Biochemist: The target is the death domain of Pelle, the Drosophila kinase that acts in Toll signalling.
Target sequence: GSHMSHLDNTMAIRLLPLPVRAQLCAHLDALDVWQQLATAVKLYPDQVEQISSQKQRGRSASNEFLNIWGGQYNHTVQTLFALFKKLKLHNAMRLIKDYVSEDLHKYI
The binder is a nanobody of 113 residues, numbered sequentially along the chain.
Starting sequence: QVQLQESGGGLVQPGGSLRLSCAASGTSSLSYDTGWYRQAPGKERELVASIFGGIIELYAESVEGRFTISRDNVKNTLYLQMNSLKPEDTAMYYCRDWTSGSWGQGTQVTVSS

The predicted pose of the binder on its target:
């Protein structure tokens, strides 16, 4: 059998189901943690300004973070899960747990 | 599609160090979501260290502070530096490439006086 709940391979962030992504972004936006996320992954200043500009337009900062950082080929849902662990964002981890290896669930 | 080969295991005294290597070959390079598992006799295979996106490291509590995962993109190789080894670390160690789902064949680590 599979060692993962849904996938044999890792999942690209853009493939998160839209309801899950919406719930995740709402949670992260309510916590207002986009600057902590950007700092942790060392986004360039122009990328930080891009997110800030979208927030000023009334758009989700967390969604823009996921567009910019999560659009990179080597960043998967498991990468995002690990980032949330490093930042102690345990409820964010729970929201995406079904899209990462079950072996990682011990970190929640 | 990616073929993985672990090396660097051996017999070492408690408190010693070993560096495990996992070389990727074949037509594909090592992915960015990779990790090390271990399996001791009579126990389930457990994840001990992982690196995601090539940059974010997670460790099992039992090895945190003692083990370090890293990768060399030029050599297409994943490493596990194991310091302050304990008899409890005795196990077969396997690398895994989550993107391809590949496993290596394993390398034995034995920590004994």
């Amino acid at each position: 059998g599979s060692h993962m709940s849904h996938l044999d391979n890792t999942m690209a962030i853009r493939l998160l189901p839209l309801p899950v992504r919406a719930q995740l972004c709402a949670h992260l936006d309510a916590l207002d943690v986009w600057q902590q996320l950007a700092t942790a992954v060392k986004l360039y200043p122009d990328q930080v300004e891009q997110i800030s500009s979208q927030k000023q337009r009334g758009r989700s900062a967390s969604n823009e973070f996921l567009n910019i950082w999560g659009g990179q080929y080597n960043h998967t849902v498991q990468t995002l899960f690990a980032l949330f662990k490093k930042l102690k964002l345990h409820n964010a981890m729970r929201l995406i747990k079904d899209y990462v290896s079950e072996d990682l669930h011990k970190y929640i | 599609q990616v073929q993985l080969q672990e090396s660097g295991g051996g017999l070492v005294q408690p408190g010693g160090s070993l560096r495990l290597s996992c070389a990727a070959s074949g037509t594909s390079s090592l992915s960015y979501d990779t990790g090390w598992y271990r399996q001791a006799p009579g126990k389930e295979r457990e994840l001990v260290a992982s690196i995601f996106g090539g940059i974010i490291e997670l460790y099992a509590e039992s090895v945190e502070g003692r083990f370090t995962i890293s990768r060399d993109n030029v050599k297409n190789t994943l490493y596990l530096q194991m310091n302050s080894l304990k008899p409890e670390d005795t196990a077969m160690y396997y690398c895994r490439d989550w993107t391809s789902g590949s496993w290596g064949q394993g390398t034995q680590v034995t920590v004994s006086s």
Where does it sit?

Structural biologist: On a surface made of helices and loops. The structures and the effects on binding are all computed, not measured: they are presumably reasonable guesses from a structure prediction model. The binder's first loop, CDR1, faces the target's Thr10 and the stretch from Tyr73 to Thr76. CDR2 lies over the helical residues Gln78, Thr79, Ala82, Leu83, Lys85 and Lys86, and reaches Leu104 and Tyr107. In CDR3, Trp98 rests on the target's Thr10.

Biochemist: Begin in CDR1, with alanine in place of Asp33. What becomes of the complex?

Structural biologist: The mutant ranks far lower, so the parent sequence keeps Asp33. That side chain packs against the target's Thr10 and hydrogen-bonds to Thr76. Alanine can't make that hydrogen bond, which probably matters here, though the mutant's modelled pose is too uncertain to read contacts from.

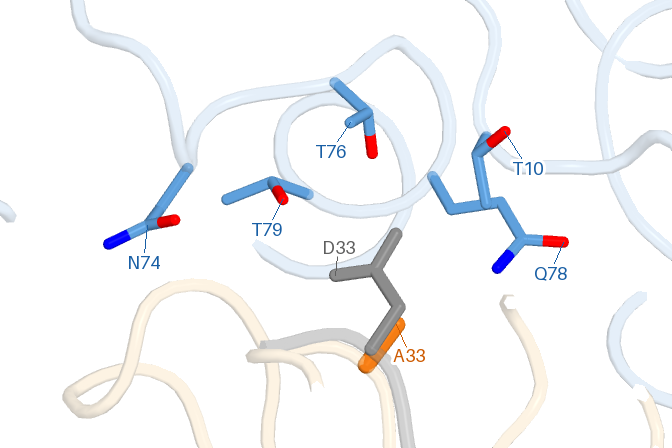
Alanine (orange) in place of the binder's Asp33 (gray), with the target's Thr10, Asn74, Thr76, Gln78 and Thr79 in blue. Dashes in these pictures mark polar contacts in a single prediction; some don't hold up in repeat predictions, and the text doesn't count them.

Biochemist: Now a pair: isoleucine in place of Leu58 in CDR2, and alanine in place of Gly101 in CDR3.

Structural biologist: Together they are predicted to destabilize the complex strongly, and neither is kept. Yet Ile58 still packs on the target's Ala82, Lys85 and Tyr107, just as Leu58 does. Gly101 has only a slight contact with the target's Asp8, and Ala101 has no steady one. The backbone hydrogen bond from the binder's Glu57 to Lys86 also disappears. These changes look too small to explain so large a drop, and the pair can't be separated.

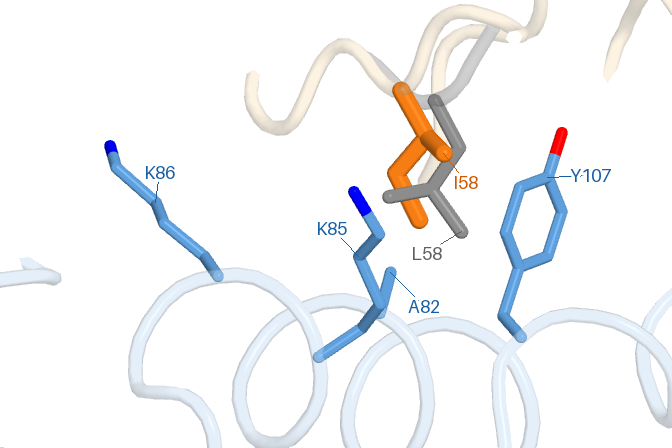
Isoleucine in place of the binder's Leu58, with the target's Ala82, Lys85, Lys86 and Tyr107.

Biochemist: Also in CDR2, take histidine in place of Phe52, which lies against the target's Gln78, Thr79, Ala82 and Leu104.

Structural biologist: This mutant scores above the parent sequence, so His52 is carried forward. Histidine touches the same four residues, and the binder's Trp98 gains a contact with the target's Ser101. One plausible reason is that histidine keeps a flat aromatic ring while adding polarity, which suits a patch that mixes polar Gln78 and Thr79 with greasy Ala82 and Leu104.

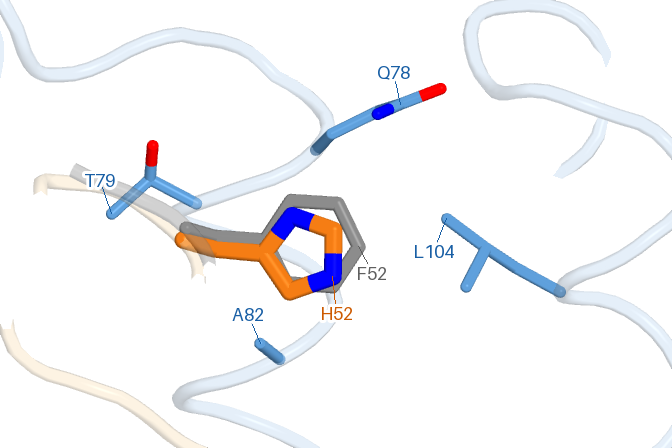
Histidine in place of the binder's Phe52, with the target's Gln78, Thr79, Ala82 and Leu104.

Biochemist: Next door, what about arginine in place of Gly53?

Structural biologist: Predicted affinity falls steeply, and Gly53 stays. In the parent sequence its backbone hydrogen-bonds to the target's Asn74 and Thr79. Arg53 instead lays its side chain on His75 and Thr79, and those backbone bonds go. Elsewhere, Tyr32 loses Asn74, Asp33 loses its hydrogen bond to Thr76 and His52 loses Gln78. Some new contacts form around Leu47, Ile56 and Leu58, but they don't appear to make up for it. Arginine's bulk is the likely problem where glycine has no side chain at all.

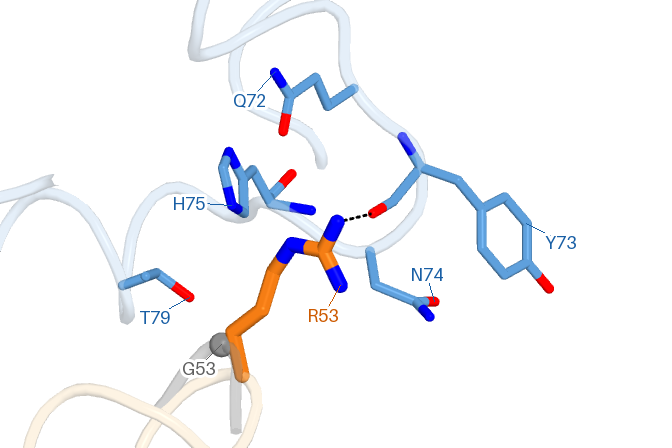
Arginine in place of the binder's Gly53, with the target's Gln72, Tyr73, Asn74, His75 and Thr79.

Biochemist: And serine in place of Tyr59, towards the end of CDR2?

Structural biologist: The edit is expected to hurt badly, so Tyr59 remains. The contacts don't say why: Tyr59 only grazes the target's Tyr107, and the mutant has no pose reliable enough to compare.

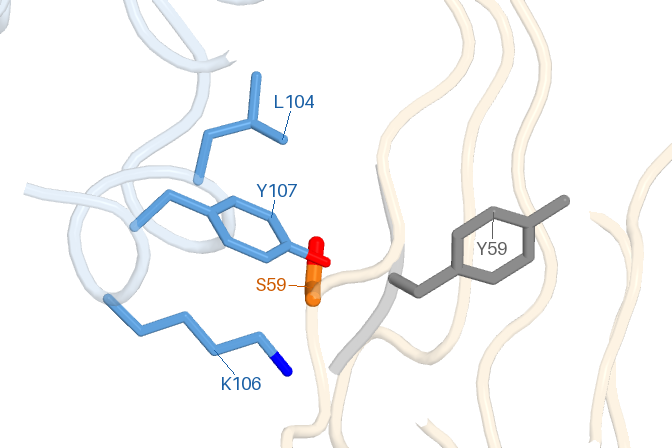
Serine in place of the binder's Tyr59, laid onto the parent's pose, with the target's Leu104, Lys106 and Tyr107.

Biochemist: At the start of CDR2, Ser50 lightly touches the target's Leu104. Consider aspartate in place of Ser50.

Structural biologist: It ranks far below the parent sequence and is dropped, even though Asp50 gains a hydrogen bond to the target's Tyr107. Around it, Leu47 shifts from Asp103 towards Lys106 and Tyr107, and Ala60 loses its backbone hydrogen bond to Tyr107. Perhaps a negative charge is simply a poor neighbor for greasy Leu104.

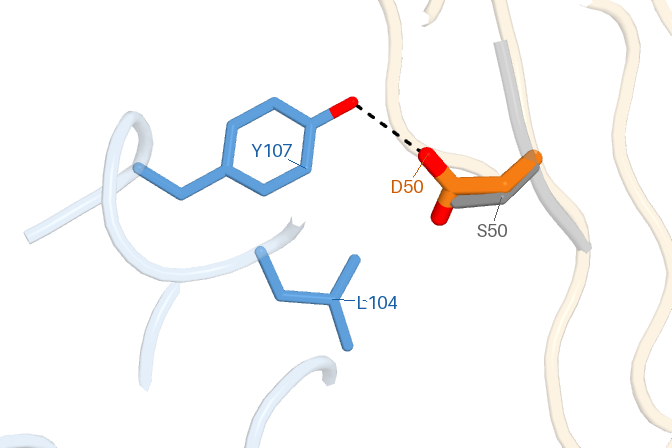
Aspartate in place of the binder's Ser50, with the target's Leu104 and Tyr107.

Biochemist: Another pair: serine in place of His52, with glutamate in place of Thr99 in CDR3.

Structural biologist: The double mutant scores far below, and both edits are discarded. His52 covers the target's Gln78, Thr79, Ala82 and Leu104, while Thr99 only brushes Thr10. Serine is too small to cover what the ring covers, which may be part of the trouble, but the mutant's pose is uncertain and the glutamate could share the blame.

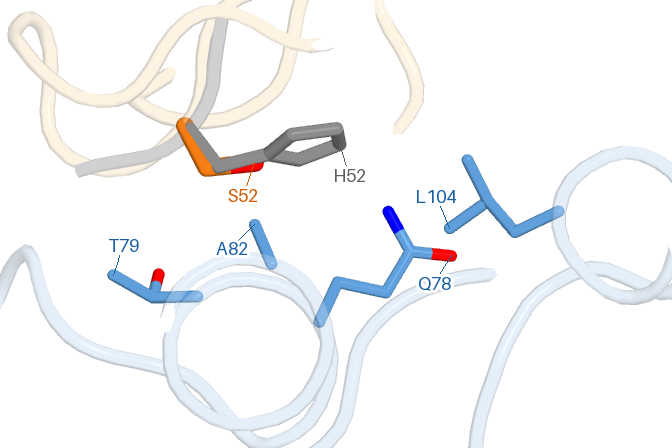
Serine in place of the binder's His52, laid onto the parent's pose, with the target's Gln78, Thr79, Ala82 and Leu104.

Biochemist: What of isoleucine in place of Tyr32 in CDR1, made together with tyrosine in place of Leu58?

Structural biologist: The two are predicted to destabilize the complex by a wide margin, and the parent sequence is unchanged. Tyr32 packs on the target's Tyr73 and Asn74; Leu58 packs on Ala82, Lys85 and Tyr107. Isoleucine gives up an aromatic ring beside Tyr73, and tyrosine brings a bulkier, more polar group to Leu58's place. Either could do harm, and without a dependable pose nothing tells them apart.

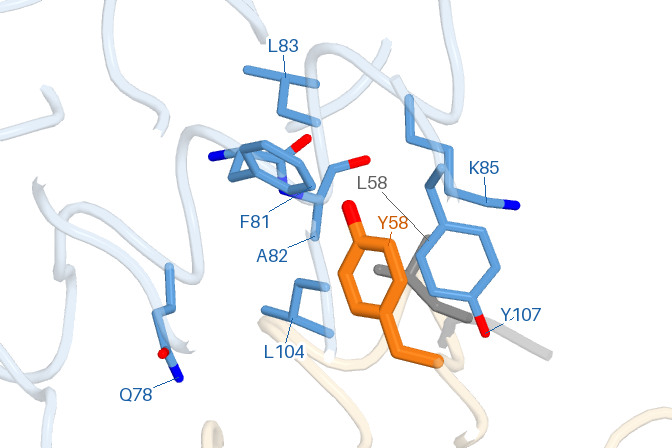
Tyrosine in place of the binder's Leu58, with the target's Gln78, Phe81, Ala82, Leu83, Lys85, Leu104 and Tyr107.

Biochemist: Then two arginines at once, in place of Ser50 and in place of His52.

Structural biologist: Predicted affinity drops sharply, and neither arginine is kept. The binder is modelled in a different pose: Arg50 has no steady contact, and Arg52 merely grazes the target's Ser5, His6, Leu7 and Asp8, none of them among His52's partners. Two added positive charges probably don't fit the original site, which already holds Lys85 and Lys86, but the share of each is unknown.

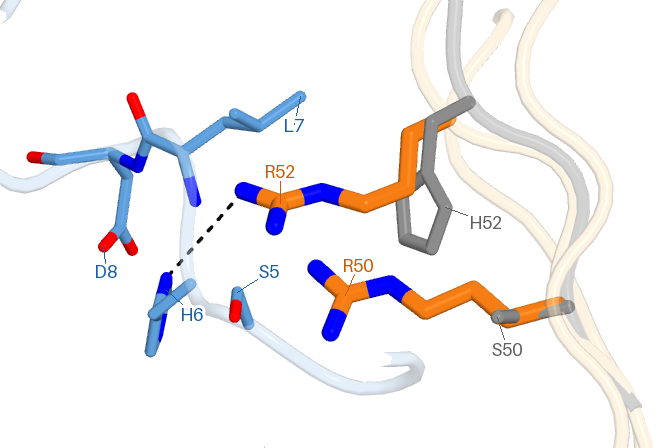
Arginines in place of the binder's Ser50 and His52, with the old binder laid onto the new pose and the target's Ser5, His6, Leu7 and Asp8.

Biochemist: Back to CDR1, with glutamate in place of Asp33.

Structural biologist: This one is predicted to stabilize the complex, so Glu33 joins His52 in the parent sequence. Asp33 reaches the target's Thr10 and Thr76. Glu33 keeps Thr10, gives up the bond to Thr76, and both packs on and hydrogen-bonds to Gln78 and Thr79. Glutamate has the same charge on a longer side chain, which likely lets it reach them. The cost is Gly53's backbone hydrogen bonds to Asn74 and Thr79.

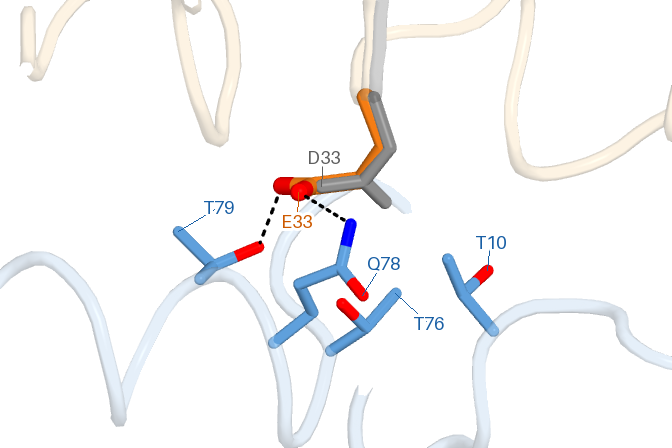
Glutamate in place of the binder's Asp33, with the target's Thr10, Thr76, Gln78 and Thr79.

Biochemist: With that parent, what does glycine in place of Leu58 do?

Structural biologist: It ranks far lower, and Leu58 stays. The leucine now packs on the target's Ala82, Lys85, Lys86 and Tyr107. Glycine has no side chain to cover them, the probable reason for the loss, though the mutant's pose is not trustworthy.

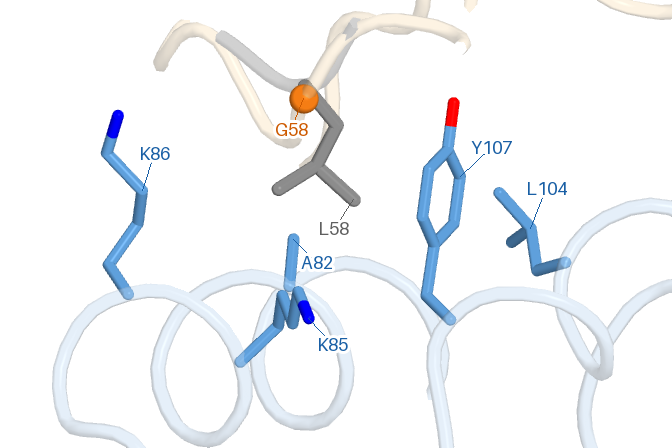
Glycine in place of the binder's Leu58, laid onto the parent's pose, with the target's Ala82, Lys85, Lys86, Leu104 and Tyr107.

Biochemist: And phenylalanine in place of Leu58 together with phenylalanine in place of Tyr59?

Structural biologist: The pair is expected to hurt severely, and the parent sequence stands. Phe58 keeps the target's Lys85 and Tyr107 and adds Leu104, but loses Ala82 and Lys86. Phe59 has no steady contact. Glu33 gains a hydrogen bond to the backbone of Thr79, while Leu47 loses Leu104 and Ala60 loses its backbone bond to Tyr107. This mutant alone can't say which edit is to blame.

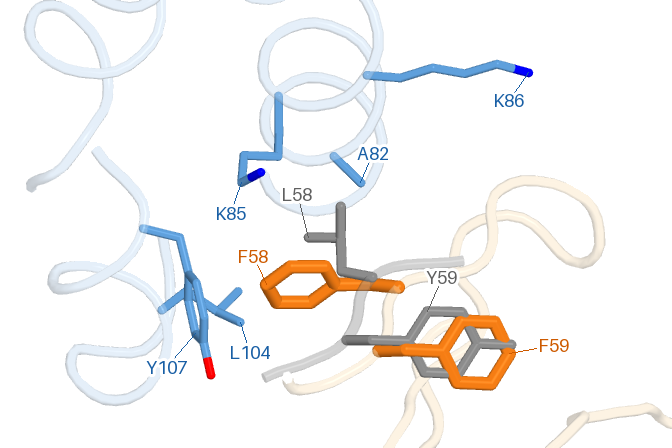
Phenylalanines in place of the binder's Leu58 and Tyr59, with the target's Ala82, Lys85, Lys86, Leu104 and Tyr107.

Biochemist: So take phenylalanine in place of Leu58 by itself.

Structural biologist: It still scores far below, so this edit is predicted to be harmful without any change at Tyr59. Phe58 packs on the target's Ala82, Lys85 and Leu104 but misses Lys86 and Tyr107. The backbone hydrogen bonds from Leu47 to Lys106 and from Ala60 to Tyr107 are lost too. The larger, rigid ring seems to disturb its surroundings.

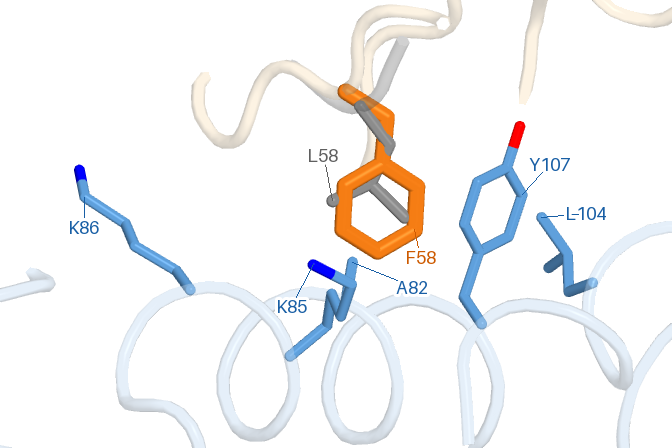
Phenylalanine in place of the binder's Leu58, with the target's Ala82, Lys85, Lys86, Leu104 and Tyr107.

Biochemist: Now tyrosine in place of Ile55 in CDR2, along with phenylalanine in place of Trp98 in CDR3.

Structural biologist: Predicted affinity rises, and both edits enter the parent sequence. Ile55 has no steady contact, whereas Tyr55 hydrogen-bonds to the target's Trp69 and His75 and packs on His75. Phe98 keeps Trp98's packing on Gln78 and Ser101 but not its hydrogen bond to Ser101. In addition, Arg96 forms a salt bridge with Asp103, and the backbones of Thr99 and the target's Asn9 pair up. Tyrosine's polar ring offers contacts that isoleucine lacks, but the credit belongs to the pair.

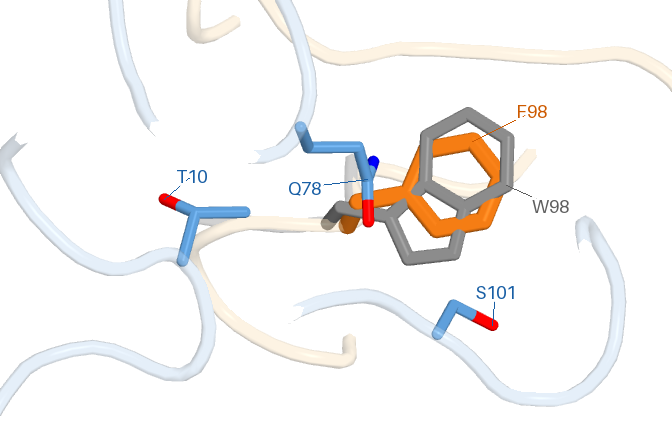
Phenylalanine in place of the binder's Trp98, with the target's Thr10, Gln78 and Ser101.

Biochemist: How about tyrosine in place of Phe98?

Structural biologist: It ranks about level with the parent sequence, which keeps Phe98. Tyr98 packs on the same Gln78 and Ser101 of the target, so the added hydroxyl appears to bring little. Nearby, Ser50 and Leu58 gain hydrogen bonds to Tyr107, while Ala60 loses one.

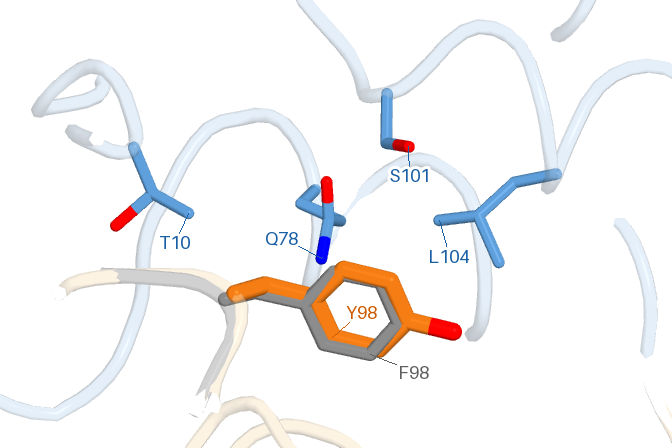
Tyrosine in place of the binder's Phe98, with the target's Thr10, Gln78, Ser101 and Leu104.

Biochemist: And phenylalanine in place of Leu58, tried again in this newer parent?

Structural biologist: The edit is again predicted to destabilize the complex strongly, and Leu58 stays. Leucine packs on the target's Ala82, Lys85 and Tyr107; the mutant's pose is too doubtful to show what replaces that. Phenylalanine's size and shape remain the likeliest objection.

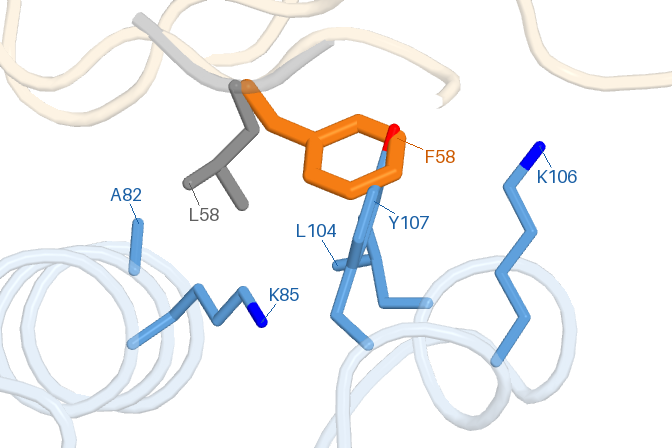
Phenylalanine in place of the binder's Leu58, laid onto the parent's pose, with the target's Ala82, Lys85, Leu104, Lys106 and Tyr107.

Biochemist: Which sequence comes out on top, then?

Structural biologist: The one with Glu33, His52, Tyr55 and Phe98, which ranks far above the starting design in the predictions.
Final sequence: QVQLQESGGGLVQPGGSLRLSCAASGTSSLSYETGWYRQAPGKERELVASIHGGYIELYAESVEGRFTISRDNVKNTLYLQMNSLKPEDTAMYYCRDFTSGSWGQGTQVTVSS

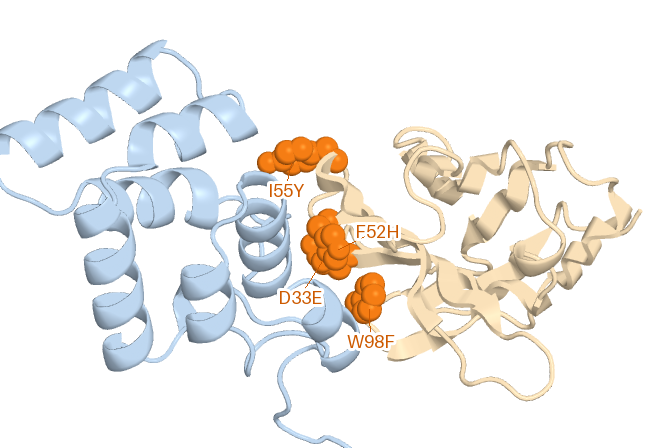
The whole final complex, with the target in pale blue, the binder in pale orange and the side chains that differ from the start as orange spheres.

Biochemist: What does this target want from a binder?

Structural biologist: The predictions favor an acid at position 33, with glutamate better than aspartate, to hydrogen-bond to the target's Gln78 and Thr79; alanine there is costly. At 52 they favor an aromatic ring, histidine over phenylalanine, against Gln78, Thr79, Ala82 and Leu104. Serine and arginine fare badly there, though each was tried only alongside another edit.

Position 58 calls for leucine over Ala82, Lys85 and Tyr107. Glycine and phenylalanine fare badly on their own; isoleucine and tyrosine do so only in pairs, so the case against them is weaker. Gly53 is best left without a side chain, and its backbone can bond to Asn74. Keep position 50 free of a negative charge, and don't shrink Tyr59 to serine, even if its contacts don't show why.

Tyrosine at 55, beside Trp69 and His75, and phenylalanine at 98, on Gln78 and Ser101, look favorable together, with their separate shares unknown. Tyrosine serves about equally well at 98. Arg96, facing Asp103, is worth keeping as a charge partner, though no edit tests it.